# Side-chain swaps in a minibinder against an anti-sigma factor antagonist

The target was an anti-sigma factor antagonist from *Actinocrispum wychmicini*.

Target sequence: MVSDGEALLLRYRVAPDVDATIVHVTGEIDLSTSTTFADAMTHALAGRTSVVVVDLEDVTFMGSIGLGQLVKAHDRAARSQRFLRIADGTAAAHRAIEVSGLDQVLSVFATVDDAIAG

Starting binder sequence: RRRRLSRRELREALREFAELFEEDLGPPEELRAFVRRLRRRARSEEEFRELILELWRLIAEYFEAIIAGDAEAAEEARRRLRRLRRR

Modelled complex:
């Protein structure tokens, strides 16, 4: 379905890399965009690469529902013996992940390049 | 006992929940203090990690229950969250 991409509060793009699948997420993650973020996680995990990188560097807001959705994605990856890595950047996603304590639990990196390198 | 939530009740429950976690403004500072308390109380790094995962799994369960309109599941998740926060 074609949507108004220029007005979308959240969008994502899944891209392959040599041994990883990367999902790039842009915009605001909250209750109103939670279905889009859940879809992003599903598509990122649909492939077969052992590493999945969730790129949150361009996320401008991350609410509690998004943090919960990250944990659900983490659990899904673990059940299929895959590694979920987060590139949280230096702004909204980083702050949210730090406050939540999830930086102590999830595999978090500042950039996509660092997350790919592991 | 068990009730289905209407759409209006769902919005109201989400608003009440957001006051604890500031859905639109990000996680609240009270959450940061709570996380620091869990770290001090945990007997090991592994116990701390388990507590943080339990917290966020419960929060995710709460949102899923609210969205599904399952009042009993939402109240159960809320009770477990309150117990975890008091510890």
């Amino acid at each position: 379905m074609v949507s108004d991409g220029e007005a979308l509060l959240l969008r994502y793009r899944v891209a392959p890399d040599v041994d990883a699948t990367i999902v790039h997420v842009t915009g605001e993650i909250d209750l109103s965009t939670s279905t889009t973020f859940a879809d992003a996680m599903t598509h990122a995990l649909a492939g077969r690469t052992s590493v999945v990188v969730v790129d949150l560097e361009d996320v401008t807001f991350m609410g509690s529902i998004g943090l919960g959705q990250l944990v659900k994605a983490h659990d899904r990856a673990a059940r299929s013996q895959r590694f979920l890595r987060i590139a949280d950047g230096t702004a909204a996603a980083h702050r949210a992940i730090e406050v939540s304590g999830l930086d102590q639990v999830l595999s978090v990196f500042a950039t996509v390049d660092d997350a790919i390198a592991g | 006992r068990r009730r289905r939530l209407s759409r209006r009740e769902l919005r109201e429950a989400l608003r009440e929940f957001a006051e604890l976690f500031e859905e639109d403004l990000g996680p609240p500072e009270e959450l940061r203090a709570f996380v620091r308390r869990l770290r001090r109380r945990a007997r090991s790094e592994e116990e701390f990690r388990e507590l943080i995962l339990e917290l966020w799994r419960l929060i995710a369960e709460y949102f899923e229950a609210i969205i599904a309109g399952d009042a009993e599941a939402a109240e159960e998740a809320r009770r477990r969250l309150r117990r975890l926060r008091r510890r």

Every structure and effect on binding reported here was computed, not measured.

## 1. R57V

The first variant modeled was R57V, and it appeared to impair binding. In the binder's third helix, Arg57 had formed a salt bridge with target Asp75. The short, uncharged valine only grazed target Val71, so the lost charge pair was the likely cause.

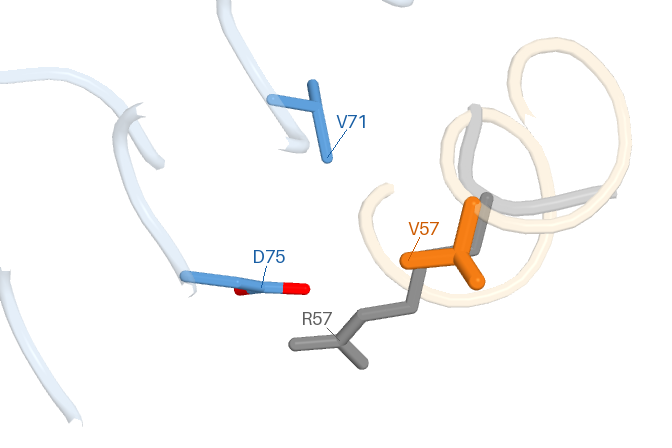
R57V near target Val71 and Asp75, with the old side chain in gray, the new one in orange and target residues in blue. These views use one predicted model apiece and draw its polar contacts as dashes; the description keeps to bonds found in a majority of the models.

## 2. R57A

Once R57A was introduced, the predicted interaction weakened sharply. Alanine also gave up the bridge to target Asp75 and merely brushed Val71. Binder Leu53 gained contact with target Val71, while binder Ile52 lost target Gly101. Alanine may have compensated even less than valine for the missing arginine.

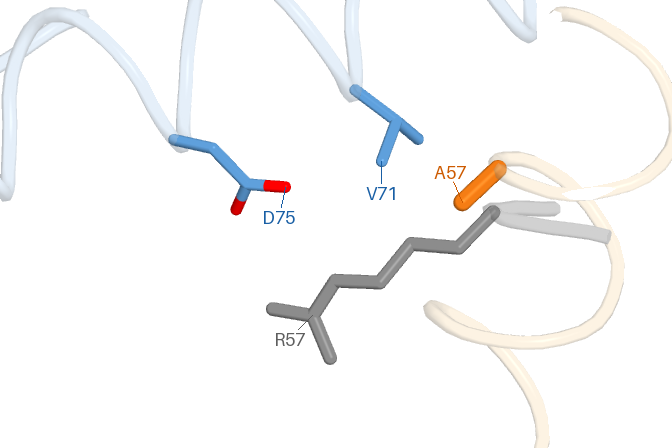
R57A with target Val71 and Asp75.

## 3. F63H

F63H yielded a binder predicted to be about equivalent to the baseline and was not retained. Histidine lay against target Ser64 and Ile65 as phenylalanine had, suggesting that this third-helix position tolerated a more polar ring.

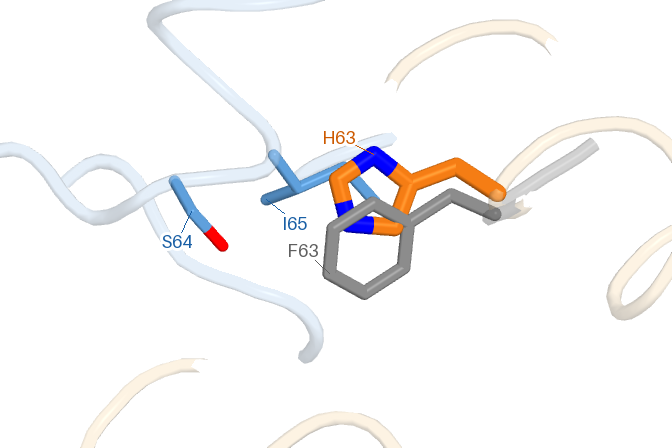
F63H with target Ser64 and Ile65.

## 4. L10R, E23G and F63H

Together, L10R, E23G and F63H improved predicted binding, and this variant became the baseline. Binder position 10, in the first helix, made no persistent target contact with either residue. Glycine in the following loop gave up Glu23's side-chain contact and backbone hydrogen bond with target Ile65, while His63 stayed against target Ser64 and Ile65. These contacts did not explain the gain. F63H had been neutral alone, but no swap could be credited individually.

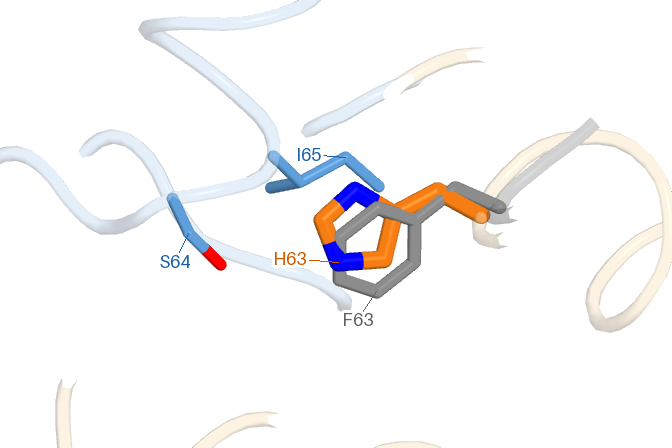
F63H with target Ser64 and Ile65.

## 5. R10L, L31V and L55A

Combining R10L, L31V and L55A appeared to impair binding in the model. Binder Val31, in the second helix, kept leucine's contact with target Val99, and binder positions 10 and 55 had no lasting target contact before or after. Binder Leu53 and Glu64 even gained contacts with target Val71 and Lys72, respectively, leaving the decline unexplained by the interface.

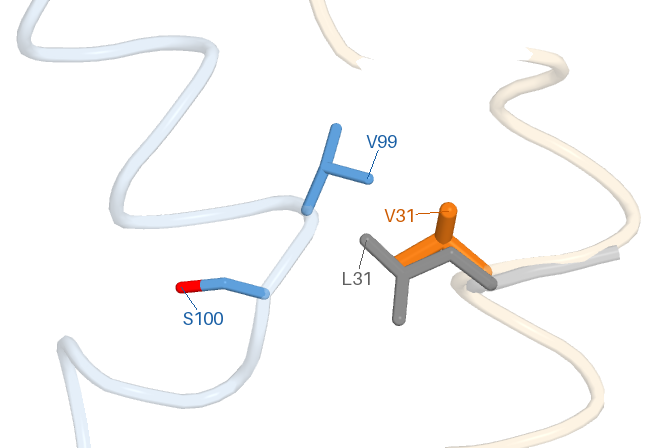
L31V with target Val99 and Ser100.

## 6. L31Y, R32D and W56R

With L31Y, R32D and W56R, the predicted interaction weakened greatly, and the binder could not be placed reliably. Binder Leu31 and Arg32 had both touched target Val99, with Arg32 near the like charge of target Arg95. In the third helix, Trp56 had lain against target Ser64, Leu67, Val71, Ser100 and Leu102 and hydrogen-bonded to the Ser100 backbone. A charge in that largely hydrophobic site was plausibly costly, although W56R was not tested alone.

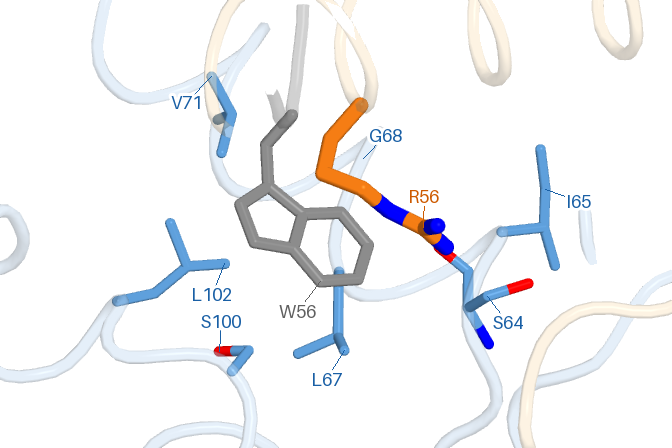
W56R with target Ser64, Ile65, Leu67, Gly68, Val71, Ser100 and Leu102.

## 7. L14Q

L14Q yielded about the same predicted binding as the baseline and was not kept. The polar glutamine lost the contact between first-helix Leu14 and target Leu31, and the binder settled in a different position. That hydrophobic contact seemed dispensable.

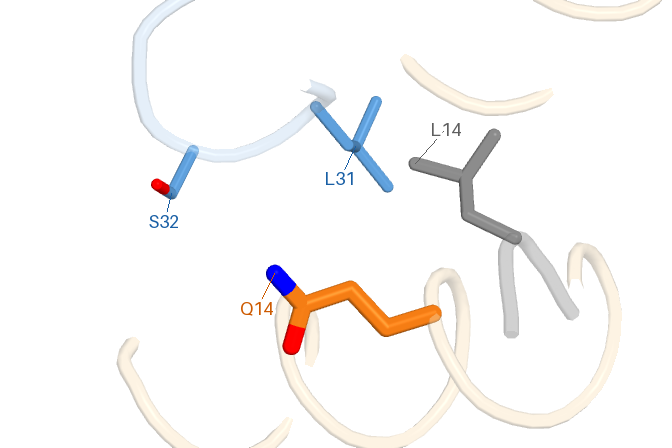
L14Q with target Leu31 and Ser32, the old binder superimposed on the new pose.

## 8. L14H

L14H had essentially no effect on predicted binding, and the baseline stood. Histidine preserved the contact with target Leu31, yet fared about the same as glutamine, which had lost it.

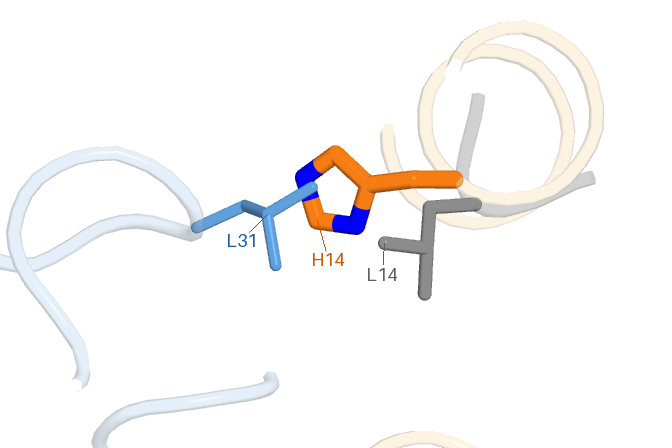
L14H with target Leu31.

## 9. F48P, R57D and I59F

Modeled together, the third-helix swaps F48P, R57D and I59F appeared to impair binding severely. Pro48 lost phenylalanine's contact with target Gln104, and proline can also distort a helix. Asp57 formed a salt bridge with target Lys72 but lay near the like charge of Asp75, arginine's former partner. Phe59 lost isoleucine's faint contact with target Ser64, and binder Ile52 left target Val105.

Binder Arg39 gained a salt bridge and backbone hydrogen bond with target Glu98, plus contact with Gly101, without rescuing the variant. The result fitted a preference for arginine at position 57 but did not isolate it.

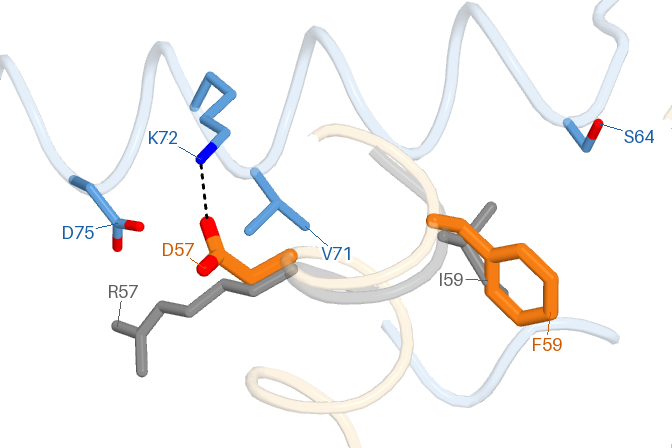
R57D and I59F with target Ser64, Val71, Lys72 and Asp75.

## 10. P27N, F48Y and I52Y

Once P27N, F48Y and I52Y were introduced, the predicted interaction became far weaker, and no trustworthy arrangement of the complex emerged. The binder's loop residue Pro27 had touched target Val99, Phe48 had met target Gln104, and Ile52 had nestled against target Gly101, Leu102 and Val105. Tyrosine may have been too bulky and polar for this last site, but the swaps were not separated.

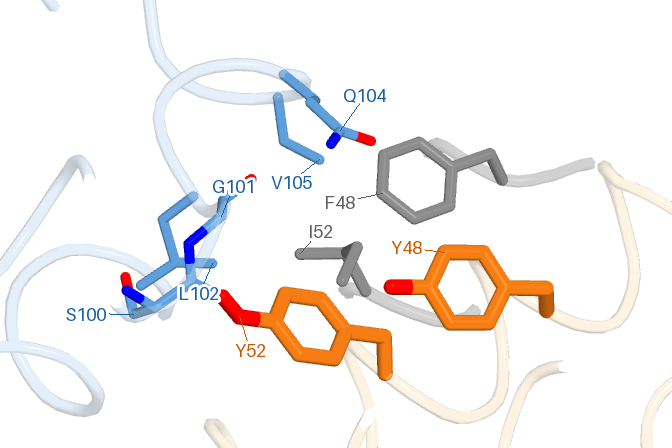
I52Y and F48Y with target Ser100, Gly101, Leu102, Gln104 and Val105.

## 11. L14K, L53D and H63V

L14K, L53D and H63V yielded a much looser predicted binder. Lys14 and Asp53 kept only marginal contact with target Leu31 and Val105, respectively. Val63 retained target Ile65 but lost Ser64, while binder Glu64 gained contact with target Lys72. Because position 14 had been tolerant, the charge beside hydrophobic Val105 and the missing ring at position 63 were the likelier causes.

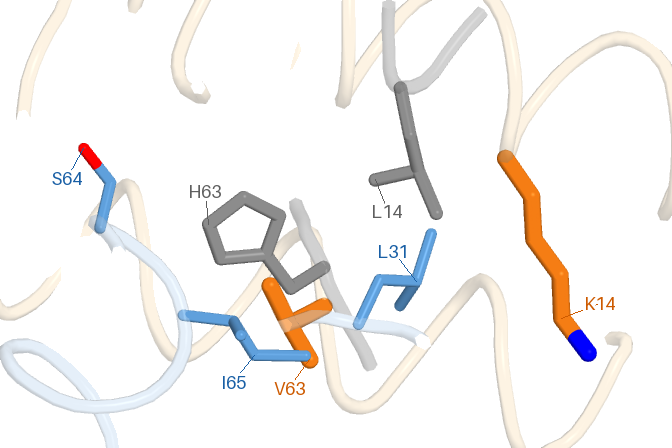
H63V and L14K with target Leu31, Ser64 and Ile65.

## 12. L14T

L14T left modeled binding roughly unaffected and was not adopted. The smaller threonine scarcely reached target Leu31, again suggesting that little depended on this contact.

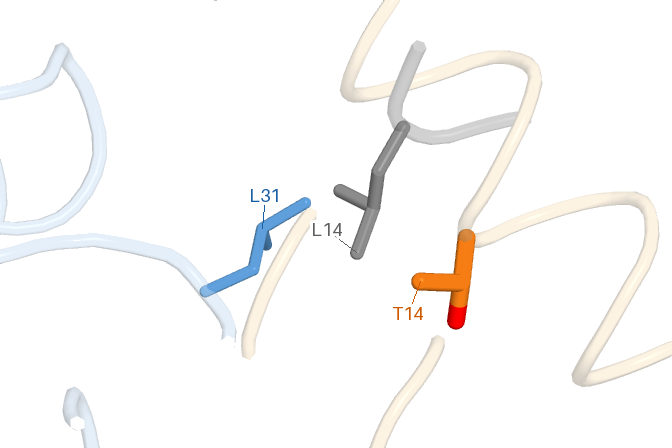
L14T with target Leu31.

## 13. L31I, V35I and I59K

Introducing L31I, V35I and I59K impaired predicted binding. Binder Ile31 still met target Val99. In the same helix, Ile35 only skimmed target Val99 and Ser100, whereas valine had rested against Ser100. Lys59 lost a faint contact with target Ser64. Binder Arg39 gained a hydrogen bond to target Gln104, and Leu53 reached target Val71. A poorer fit at position 35 was one possible explanation.

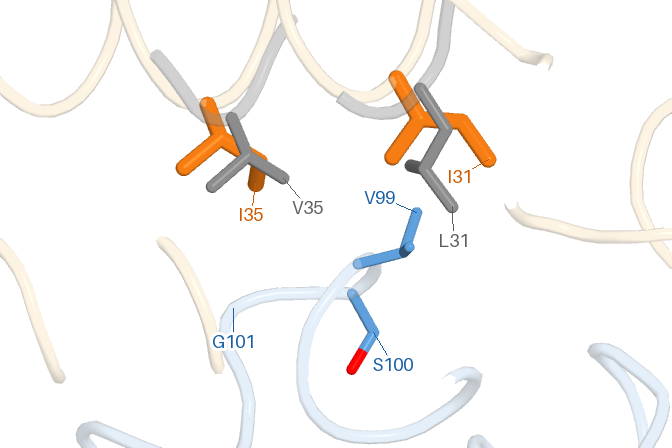
V35I and L31I with target Val99, Ser100 and Gly101.

## 14. P27R

With P27R, the computed interaction persisted about unaltered, and the baseline was kept. Arginine lost proline's contact with target Val99 and found no stable replacement, so this loop contact appeared to contribute little.

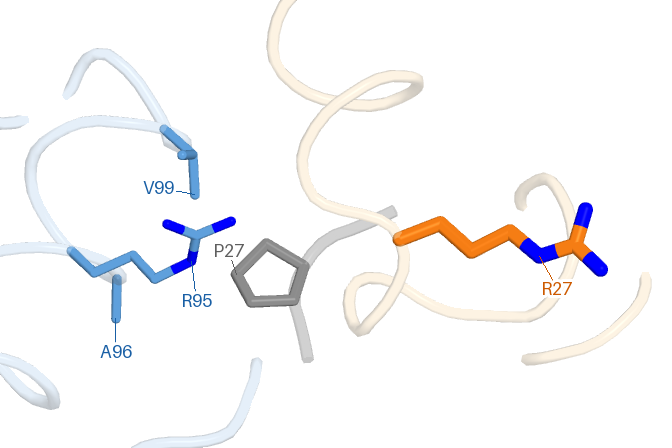
P27R with target Arg95, Ala96 and Val99.

## 15. F34M

F34M yielded a tighter predicted binder, which became the baseline. Neither residue at this second-helix position made lasting contact with the target. Elsewhere, binder Phe17 and Glu22 gained contact with target Leu31 as binder Leu14 lost it. Binder Pro27 reached target Leu67, and Ile52 left target Val105. The flexible methionine may have acted indirectly, by altering how the binder's helices and loop sat together.

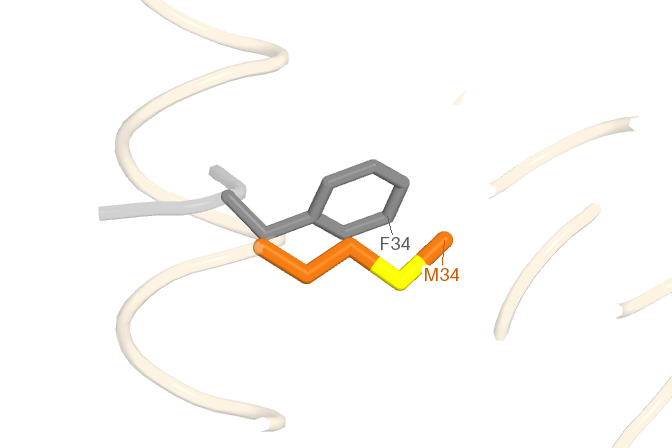
F34M, with no target residue near enough to be drawn.

## 16. I52K

I52K greatly impaired predicted binding. Ile52 had lain against target Gly101 and Leu102. Lysine kept Gly101 and hydrogen-bonded to its backbone, but lost Leu102. Binder Val35 and Phe48 also lost target Ser100 and Gln104, respectively. The hydrogen bond apparently could not repay the cost of putting a charge in place of snug hydrophobic packing.

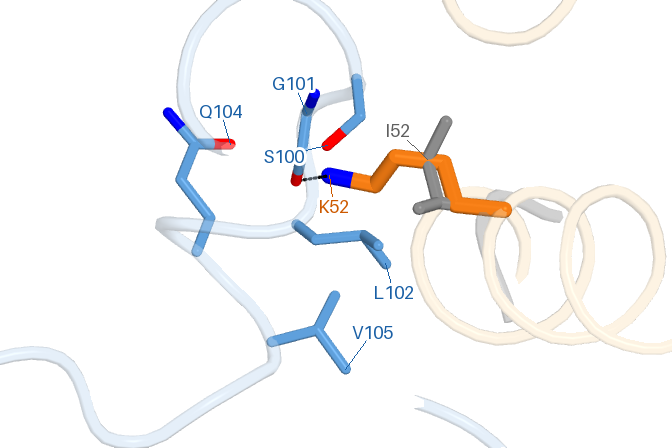
I52K with target Ser100, Gly101, Leu102, Gln104 and Val105.

## 17. G23R, M34Y and W56F

Modeling G23R, M34Y and W56F together appeared to impair binding, and the baseline stood. Arg23 lost glycine's slight contact with target Phe61, and position 34 remained away from the target. Phe56 kept tryptophan's contacts with target Leu67, Gly68, Val71, Ser100 and Leu102, but lost Ser64 and, lacking a ring NH, the hydrogen bond to the Ser100 backbone.

Binder Ile59 and His63 gained target Ser64 and Leu31, respectively, while Glu22 lost target Ser64 and Pro27 lost target Leu67. Either the smaller ring or the removal of Met34 could have contributed, and G23R could not be excluded.

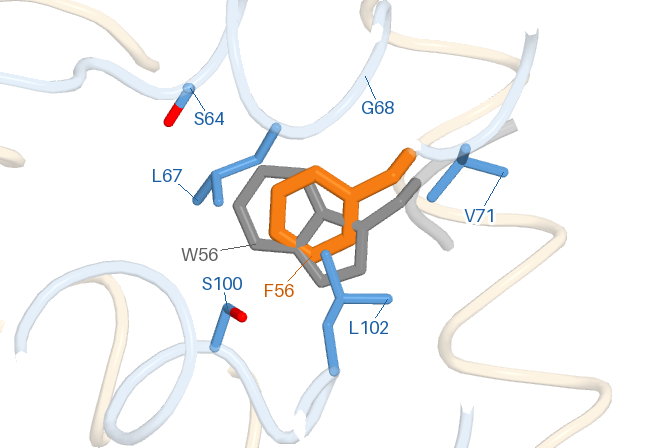
W56F with target Ser64, Leu67, Gly68, Val71, Ser100 and Leu102.

## Final design

The best design was variant 15, carrying L10R, E23G, F34M and F63H. It was predicted to bind far better than the starting design, with a confidently modeled interface.

Final binder sequence: RRRRLSRRERREALREFAELFEGDLGPPEELRAMVRRLRRRARSEEEFRELILELWRLIAEYHEAIIAGDAEAAEEARRRLRRLRRR

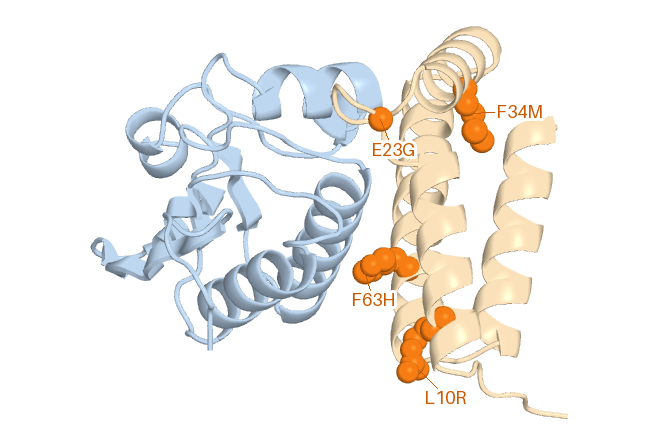
The final complex, with the target in pale blue, the binder in pale orange and side chains differing from the start as orange spheres.

## What the predictions favored

The binder's third helix carried most of the interface. Single swaps most clearly favored arginine at position 57, paired with target Asp75, and hydrophobic isoleucine at 52, against target Gly101 and Leu102. Combined swaps suggested keeping Trp56, which covered the target's Leu67, Val71 and Leu102 patch and hydrogen-bonded to the Ser100 backbone. They also pointed to Leu53 against target Val105, Phe48 against target Gln104, and a histidine or phenylalanine ring at 63 beside target Ile65.

Binder Ala60 near target Gly68, the salt bridge from binder Glu64 to target Lys72, and binder Glu22's hydrogen bonds to the backbone of target Ser64 and Ile65 were also present but untested. Binder positions 14 and 27 tolerated polar residues, and methionine was favored over phenylalanine at 34 despite lying off the interface.

The predictions argued against short or acidic residues at binder position 57, lysine at 52 and, less directly, charges at 53 and 56. New polar contacts did not rescue variants that disturbed these positions.